The target was YvdT, a putative transcriptional regulator of the helix-turn-helix type. Its site was a largely helical surface of mixed nonpolar and charged side chains, and the binder was a nanobody of 114 residues. Every structure and binding effect described here was predicted by computation, and none was measured.

Target sequence: MNGYERRTELKKDKIRTAALELFCAYGTDKTSINEIAQKAGVAPASIYNYFGSKEGLMKDTTKNLLESGWQARKELWETNLPFPELVKRAVSMNYDFIDHINLDTLRVLFNTDPEIKKLADDFYKHRYSYIVGQFIEKGRREGYIRKDISIEAATIYLKMYQDVFQQPEILKNSNKDLLKELCDLMLYGLAGQPITDQTE

Starting nanobody: QVQLVESGGGLVQAGGSLRLSCAASGSIFVFNTMGWYRQAPGKQRELVAAISFLGKTKYADSVKGRFTLSRDNAKNTVYLQMNSLKPEDTAVYYCNVEGAVDYWGQGTQVTVSS

The predicted pose of the binder on its target:
């Protein structure tokens, strides 16, 4: 990346940060380009020049957010934490995402934007399944995940939850507490102990 | 890699004020929490104040009403305004970014003389 390209990305990042903060706080419908420009300290024309439209900025910000989430999960997985602490932090990251994101906006994007849907599918096939494999291997090695549960089964299990999280009737701001409960079931259920028969 | 640069510490008389700042650089998960911890000689490091990406704050009971934490997300910078300083506030103050992993600054000394 040359110096011009680096300076351009820094300006875009300022705009992305301002947009994300306002979209998370007020929703996209209640946020104007002028408000984003003022918060980012740029002229509104810069936003149009870099992103084309408010919709273009929303797509770019969503892509950037997903990429940032990937890097954070990769970084967490690469730590030398005991598995229970690793799970606890992964759950905390899911809570932070749910608390900050505007789920009504995300629901619209998933249902109307082929680029966002394709990006999510790509994360599943290439990036997310890599982290899942490493997560399960560590859990098995440390005695927290049953060794008789295959990586394939665990991957399908997690995909079932991802499919539910994208359902329009579930993906709503009014359902944030429900989504946190589903994340708990997903991660702690996977890392749970086998049911044992303790008869006398 | 994340780097944290702290500034604003120093020596001040009791009742005085200081303003600490911490700028974060590098790749950080957007939905992070930034804040300040402090450690006096012979004591454990303790939370002073923390602020989420959308500005939700938490303060230690010992500093409530005297310290104010704010953040500028565009600059990845947090500010700790410390008013009505007491000798008990004397410590090394550490900037912290809590994301996927914890990042720590080098620390800045705050000394409050009686």
């Amino acid at each position: 990346m040359n110096g011009y390209e680096r300076r351009t990305e820094l300006k875009k990042d300022k705009i992305r940060t301002a947009a994300l903060e306002l979209f998370c706080a007020y929703g996209t419908d209640k946020t104007s380009i002028n408000e984003i420009a003022q918060k980012a300290g740029v002229a509104p024309a810069s936003i149009y020049n870099y992103f084309g439209s408010k919709e273009g900025l929303m797509k770019d910000t969503t892509k950037n957010l997903l990429e940032s989430g990937w890097q954070a999960r990769k970084e967490l997985w690469e730590t030398n934490l005991p598995f229970p602490e690793l799970v606890k932090r992964a759950v905390s990251m899911n809570y932070d995402f749910i608390d900050h994101i505007n789920l009504d906006t995300l629901r619209v994007l998933f249902n109307t934007d082929p680029e966002i849907k394709k990006l999510a599918d790509d994360f599943y096939k290439h990036r997310y399944s890599y982290i899942v494999g490493q997560f399960i291997e560590k859990g098995r090695r440390e005695g927290y995940i049953r060794k008789d549960i295959s990586i394939e089964a665990a991957t399908i299990y997690l995909k079932m939850y991802q499919d539910v999280f994208q359902q329009p009737e579930i993906l709503k701001n009014s359902n944030k507490d429900l989504l946190k409960e589903l994340c708990d079931l997903m991660l702690y259920g996977l890392a749970g102990q086998p049911i044992t028969d303790q008869t006398e | 890699q994340v780097q944290l640069v702290e500034s604003g510490g120093g020596l001040v008389q009791a009742g005085g004020s200081l303003r600490l700042s911490c700028a974060a650089s590098g790749s950080i998960f957007v939905f992070n929490t930034m804040g300040w911890y402090r450690q006096a000689p012979g004591k454990q490091r303790e939370l002073v104040a923390a602020i989420s990406f959308l500005g939700k704050t938490k303060y230690a009971d010992s500093v409530k009403g005297r310290f104010t934490l704010s953040r500028d997300n565009a600059k990845n910078t947090v500010y700790l305004q410390m008013n009505s300083l007491k000798p008990e506030d004397t410590a090394v103050y550490y900037c912290n970014v809590e994301g996927a992993v914890d990042y720590w600054g080098q620390g800045t000394q705050v000394t409050v003389s009686s």

Residues are numbered sequentially along each chain, without an antibody numbering scheme. At the outset, the binder's CDR1 laid Phe29, Val30 and Phe31 across the site, CDR2 placed Phe53 and Leu54 by the target's Glu21 and His100, and CDR3 reached the target's Glu75 and Arg89. Each round mutated the best design so far, called the parent.

Round one examined Phe29Pro, and the predicted result was a loss of binding relative to the parent. The CDR1 phenylalanine had rested against the target's Ser68, Gly69 and Ala72, whose small size leaves room for a flat ring. The variant could not be placed reliably, perhaps because proline covers less of that surface and constrains the loop.

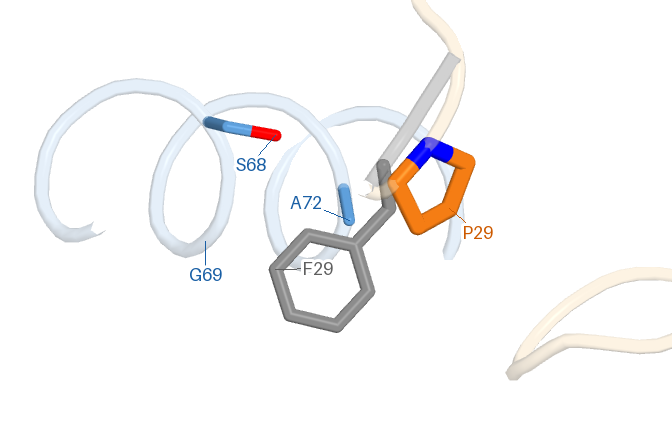
Phe29Pro beside the target's Ser68, Gly69 and Ala72, with the old side chain gray, the new one orange and target residues blue. In every panel, a dashed line is a polar contact in that particular model; only those that persist from model to model count as bonds in the text.

In round two the mutation was Asn32Ser, and the computed verdict was stabilizing for binding. Neither side chain made a persistent target contact from this CDR1 position, although the binder's Ala74 newly met the target's Thr17. The smaller residue may have let the loop settle differently, but the contacts offered no clear explanation. Ser32 was carried forward.

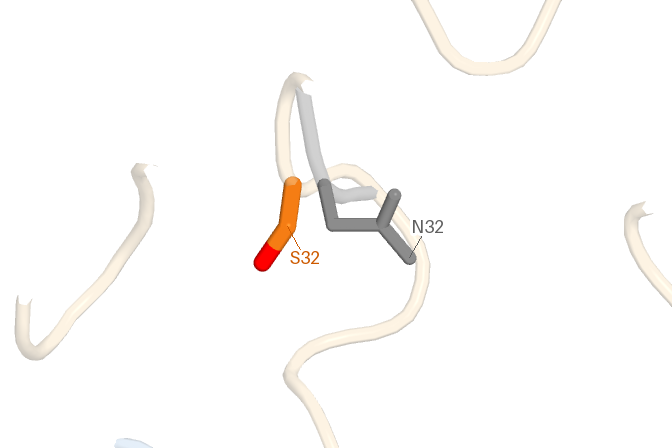
Asn32Ser, with no target residue close enough to be drawn.

With Ala100Ile, in round three, the target was predicted to find the binder a far looser partner. Like alanine, the CDR3 isoleucine touched the target's Ala72 and Met93 and made a backbone hydrogen bond to Arg89. It also reached Leu76, but the neighboring binder residue Val101 lost the target's Glu75. The branched side chain may have displaced the loop, at a cost greater than the added nonpolar contact repaid.

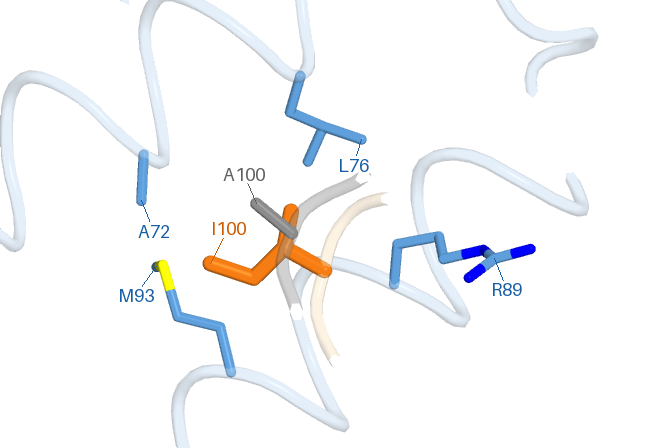
Ala100Ile among the target's Ala72, Leu76, Arg89 and Met93.

Round four tested Leu54Phe and gave a large loss in predicted binding. The CDR2 leucine had fitted against the target's Glu21, Cys24 and His100, whereas the variant had no dependable binding geometry. A rigid ring probably could not occupy the space in the same way.

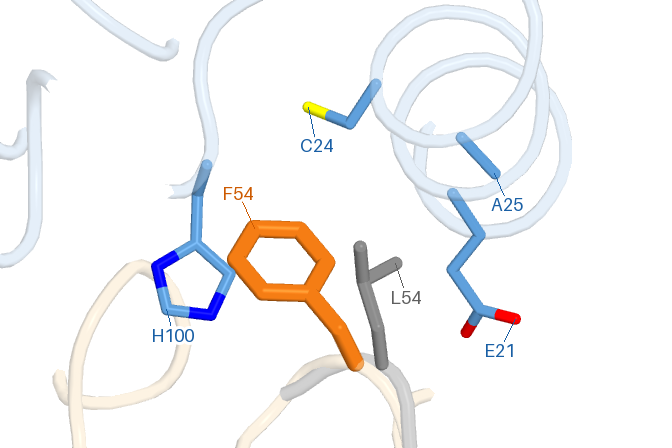
Leu54Phe laid onto the parent's pose, near the target's Glu21, Cys24, Ala25 and His100.

The mutation in round five, Phe53Leu, was judged strongly destabilizing for the modelled complex. This CDR2 ring had spanned the target's Leu20, Glu21 and His100, and with leucine the binder's position became uncertain. Nonpolar character alone seemed insufficient without the ring's breadth.

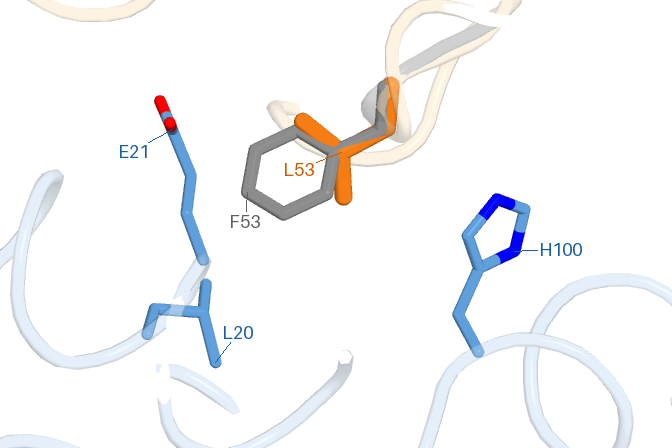
Phe53Leu laid onto the parent's pose, near the target's Leu20, Glu21 and His100.

Given Gly99Arg and Ala100Ile together in round six, the nanobody was expected to be a far weaker partner. Gly99 had only grazed the target's Arg89, while Ala100 had bonded to it and lain against Ala72 and Met93. No convincing arrangement emerged for the variant. A second arginine near Arg89 could be repulsive, but isoleucine had already fared badly alone, so the arginine's share was unknown.

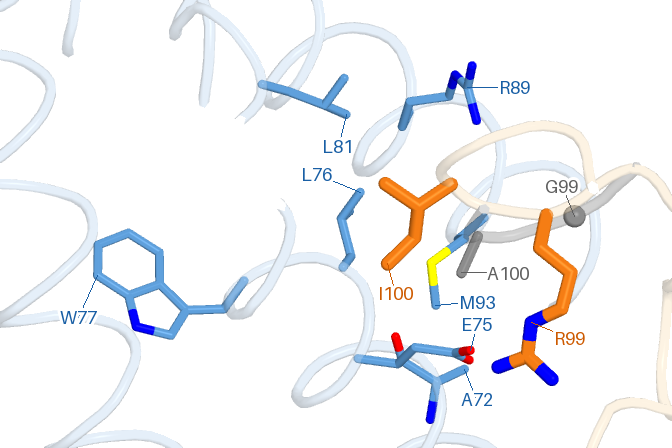
Gly99Arg and Ala100Ile laid onto the parent's pose, near target residues including Ala72, Leu76, Arg89 and Met93.

Round seven examined Val30Pro, and the outcome was a predicted gain over the parent. Valine had touched the target's Leu20 and made a backbone hydrogen bond to Ser68. Proline gave up that bond but met both Leu20 and Leu65. Elsewhere, the binder's Phe29 picked up Ser68, while its Ala74 and Val101 left Thr17 and Glu75, respectively. A nonpolar ring suited the leucines and may also have stiffened CDR1 in a useful shape. Pro30 joined Ser32 in the parent.

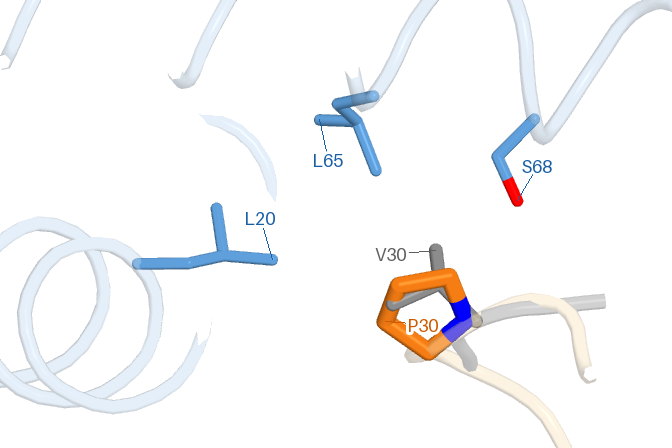
Val30Pro beside the target's Leu20, Leu65 and Ser68.

For Asp102Tyr, in round eight, the computed verdict was destabilizing. The CDR3 aspartate had formed a salt bridge with the target's Arg89. The variant bound in a different orientation, with tyrosine against the target's Asp13 and a backbone hydrogen bond to Thr17. Because the whole binder had moved, the loss could not be assigned to the salt bridge alone.

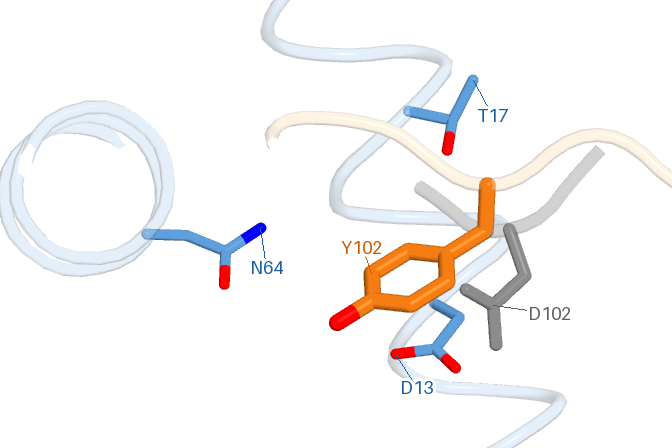
Asp102Tyr with the parent laid onto the new pose, near the target's Asp13, Thr17 and Asn64.

Leu54Asp, in round nine, made the binder a much looser partner in the prediction. Leucine had by then covered the target's Glu21, Cys24, Ala25 and His100, of which aspartate kept only His100. The binder's Phe29 also shifted from Ala72 to Phe97. A short carboxylate was probably a poor cover for this patch, and Glu21 may have repelled it.

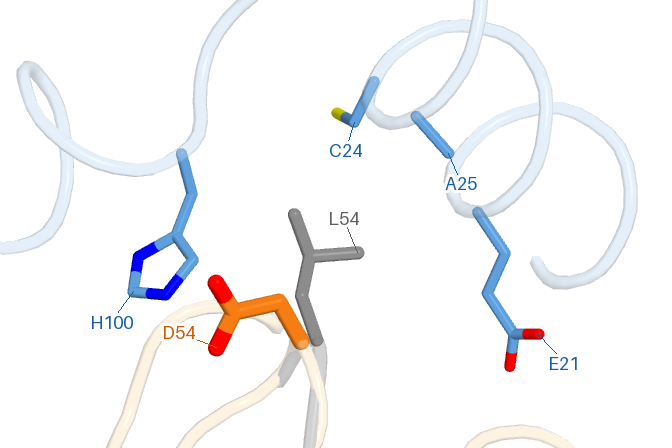
Leu54Asp beside the target's Glu21, Cys24, Ala25 and His100.

Round ten tested Phe53Tyr, and modelled binding fell far below the parent's. Tyrosine retained the ring's contacts with the target's Leu20, Glu21 and His100, added Cys24, and hydrogen-bonded to the backbone of Glu21. These contacts did not account for the loss, although stripping water from the hydroxyl may have cost more than its bond returned.

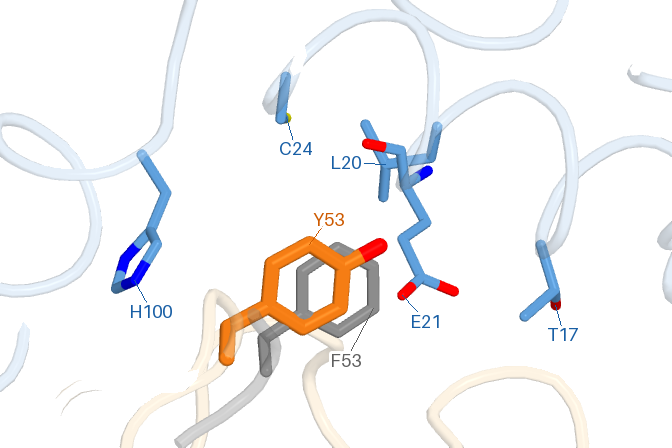
Phe53Tyr among the target's Thr17, Leu20, Glu21, Cys24 and His100.

In round eleven the mutation was Leu54Val, and it was predicted to be strongly destabilizing. Where leucine had reached the target's Glu21, Cys24, Ala25 and His100, valine left the complex without a well-defined pose. Being shorter and branched nearer the backbone, it probably could not fill the same space.

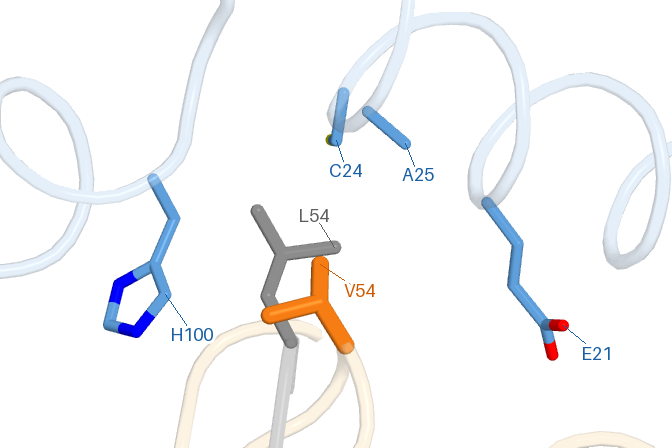
Leu54Val laid onto the parent's pose, near the target's Glu21, Cys24, Ala25 and His100.

With Phe29Tyr and Ala100Gly, in round twelve, the target was predicted to gain a tighter partner. The ring at position 29 stayed over the target's Ser68, Gly69 and Ala72 but exchanged Leu65 for Met93. Glycine kept the backbone hydrogen bond to Arg89, alanine's only steady contact in this parent, and the binder's Val101 regained Glu75. Less bulk may have let CDR3 sit closer, consistent with the isoleucine result, but neither mutation was tested alone. Both were carried forward.

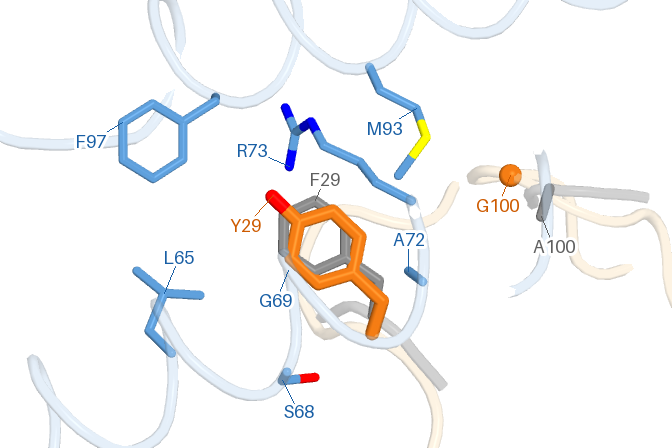
Phe29Tyr and Ala100Gly near target residues including Leu65, Ser68, Gly69, Ala72 and Met93.

Round thirteen examined Asp102Thr, and the computed result was approximate parity with the parent. Threonine replaced the salt bridge to the target's Arg89 with a hydrogen bond, suggesting that a small polar group could serve without a charge. The parent kept its aspartate.

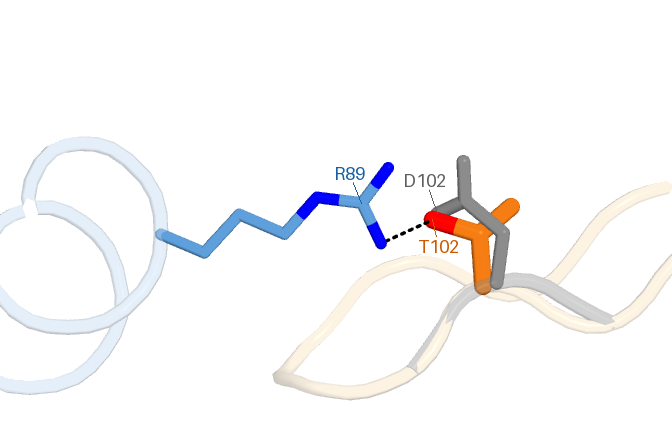
Asp102Thr beside the target's Arg89.

The mutations in round fourteen were Phe31Ser and Ser52Leu, and the modelled verdict was severely destabilizing. Phe31 had nestled among the target's Leu20, Cys24, Leu65, Asp96, Phe97, His100 and Ile101, while Ser52 in CDR2 had only brushed His100. The variant found no reliable placement. Emptying a largely nonpolar pocket was a plausible cause, but crowding by the new leucine could not be excluded.

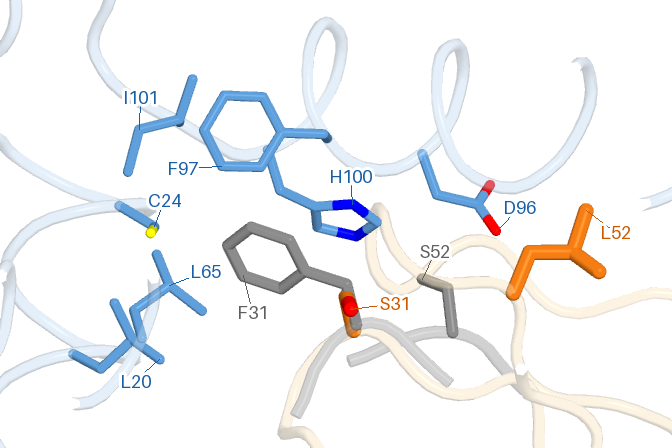
Phe31Ser and Ser52Leu laid onto the parent's pose, near the target's Leu20, Cys24, Leu65, Asp96, Phe97, His100 and Ile101.

When Leu54Phe was introduced into the current parent in round fifteen, the binder was predicted to be a looser partner. The ring kept the target's Cys24 and His100 but lost Glu21 and Ala25. The binder's Phe53 gained Thr17, while its Phe31 lost Leu20, Asp96 and Ile101. The penalty was milder than in round four, and the changes suggested that bulk here levered Phe31 partly out of its pocket.

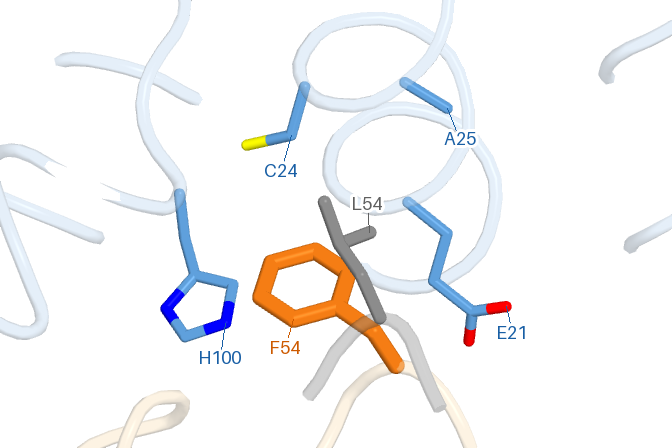
Leu54Phe beside the target's Glu21, Cys24, Ala25 and His100.

The best design was that of round twelve, carrying Phe29Tyr, Val30Pro, Asn32Ser and Ala100Gly. Its interface was modelled with confidence, and its predicted binding was far better than the starting nanobody's.

Final nanobody: QVQLVESGGGLVQAGGSLRLSCAASGSIYPFSTMGWYRQAPGKQRELVAAISFLGKTKYADSVKGRFTLSRDNAKNTVYLQMNSLKPEDTAVYYCNVEGGVDYWGQGTQVTVSS

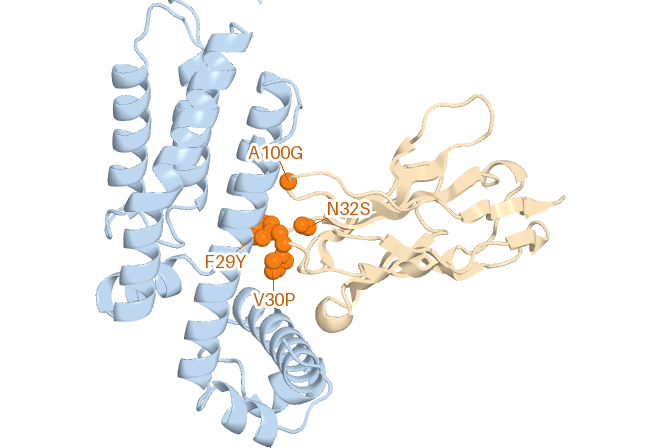
The whole final complex, with the target pale blue, the binder pale orange and side chains that differ from the start as orange spheres.

The predictions favored a closely fitted nonpolar center. The binder's Phe31 occupied the pocket around the target's Leu65 and Phe97, Pro30 met Leu20 and Leu65, and an aromatic ring at position 29 covered Ser68, Gly69 and Ala72. Serine was preferred to asparagine at position 32. Beside the target's Glu21 and His100, the binder did best with phenylalanine at 53 and leucine at 54, where even conservative replacements were costly.

At the polar margin, the favored design had a small residue at binder position 100, bonding to the target's Arg89 through its backbone, and a short polar or acidic partner for that arginine at 102. The binder's Tyr103 and framework Asn73 hydrogen-bonded to the target's Glu75 and Glu21, respectively, though neither was varied. The predictions argued against proline at 29, bulk at 100 or 102, a hydroxyl at 53, and a charge or altered shape at 54, and they did not reward added contacts for their own sake.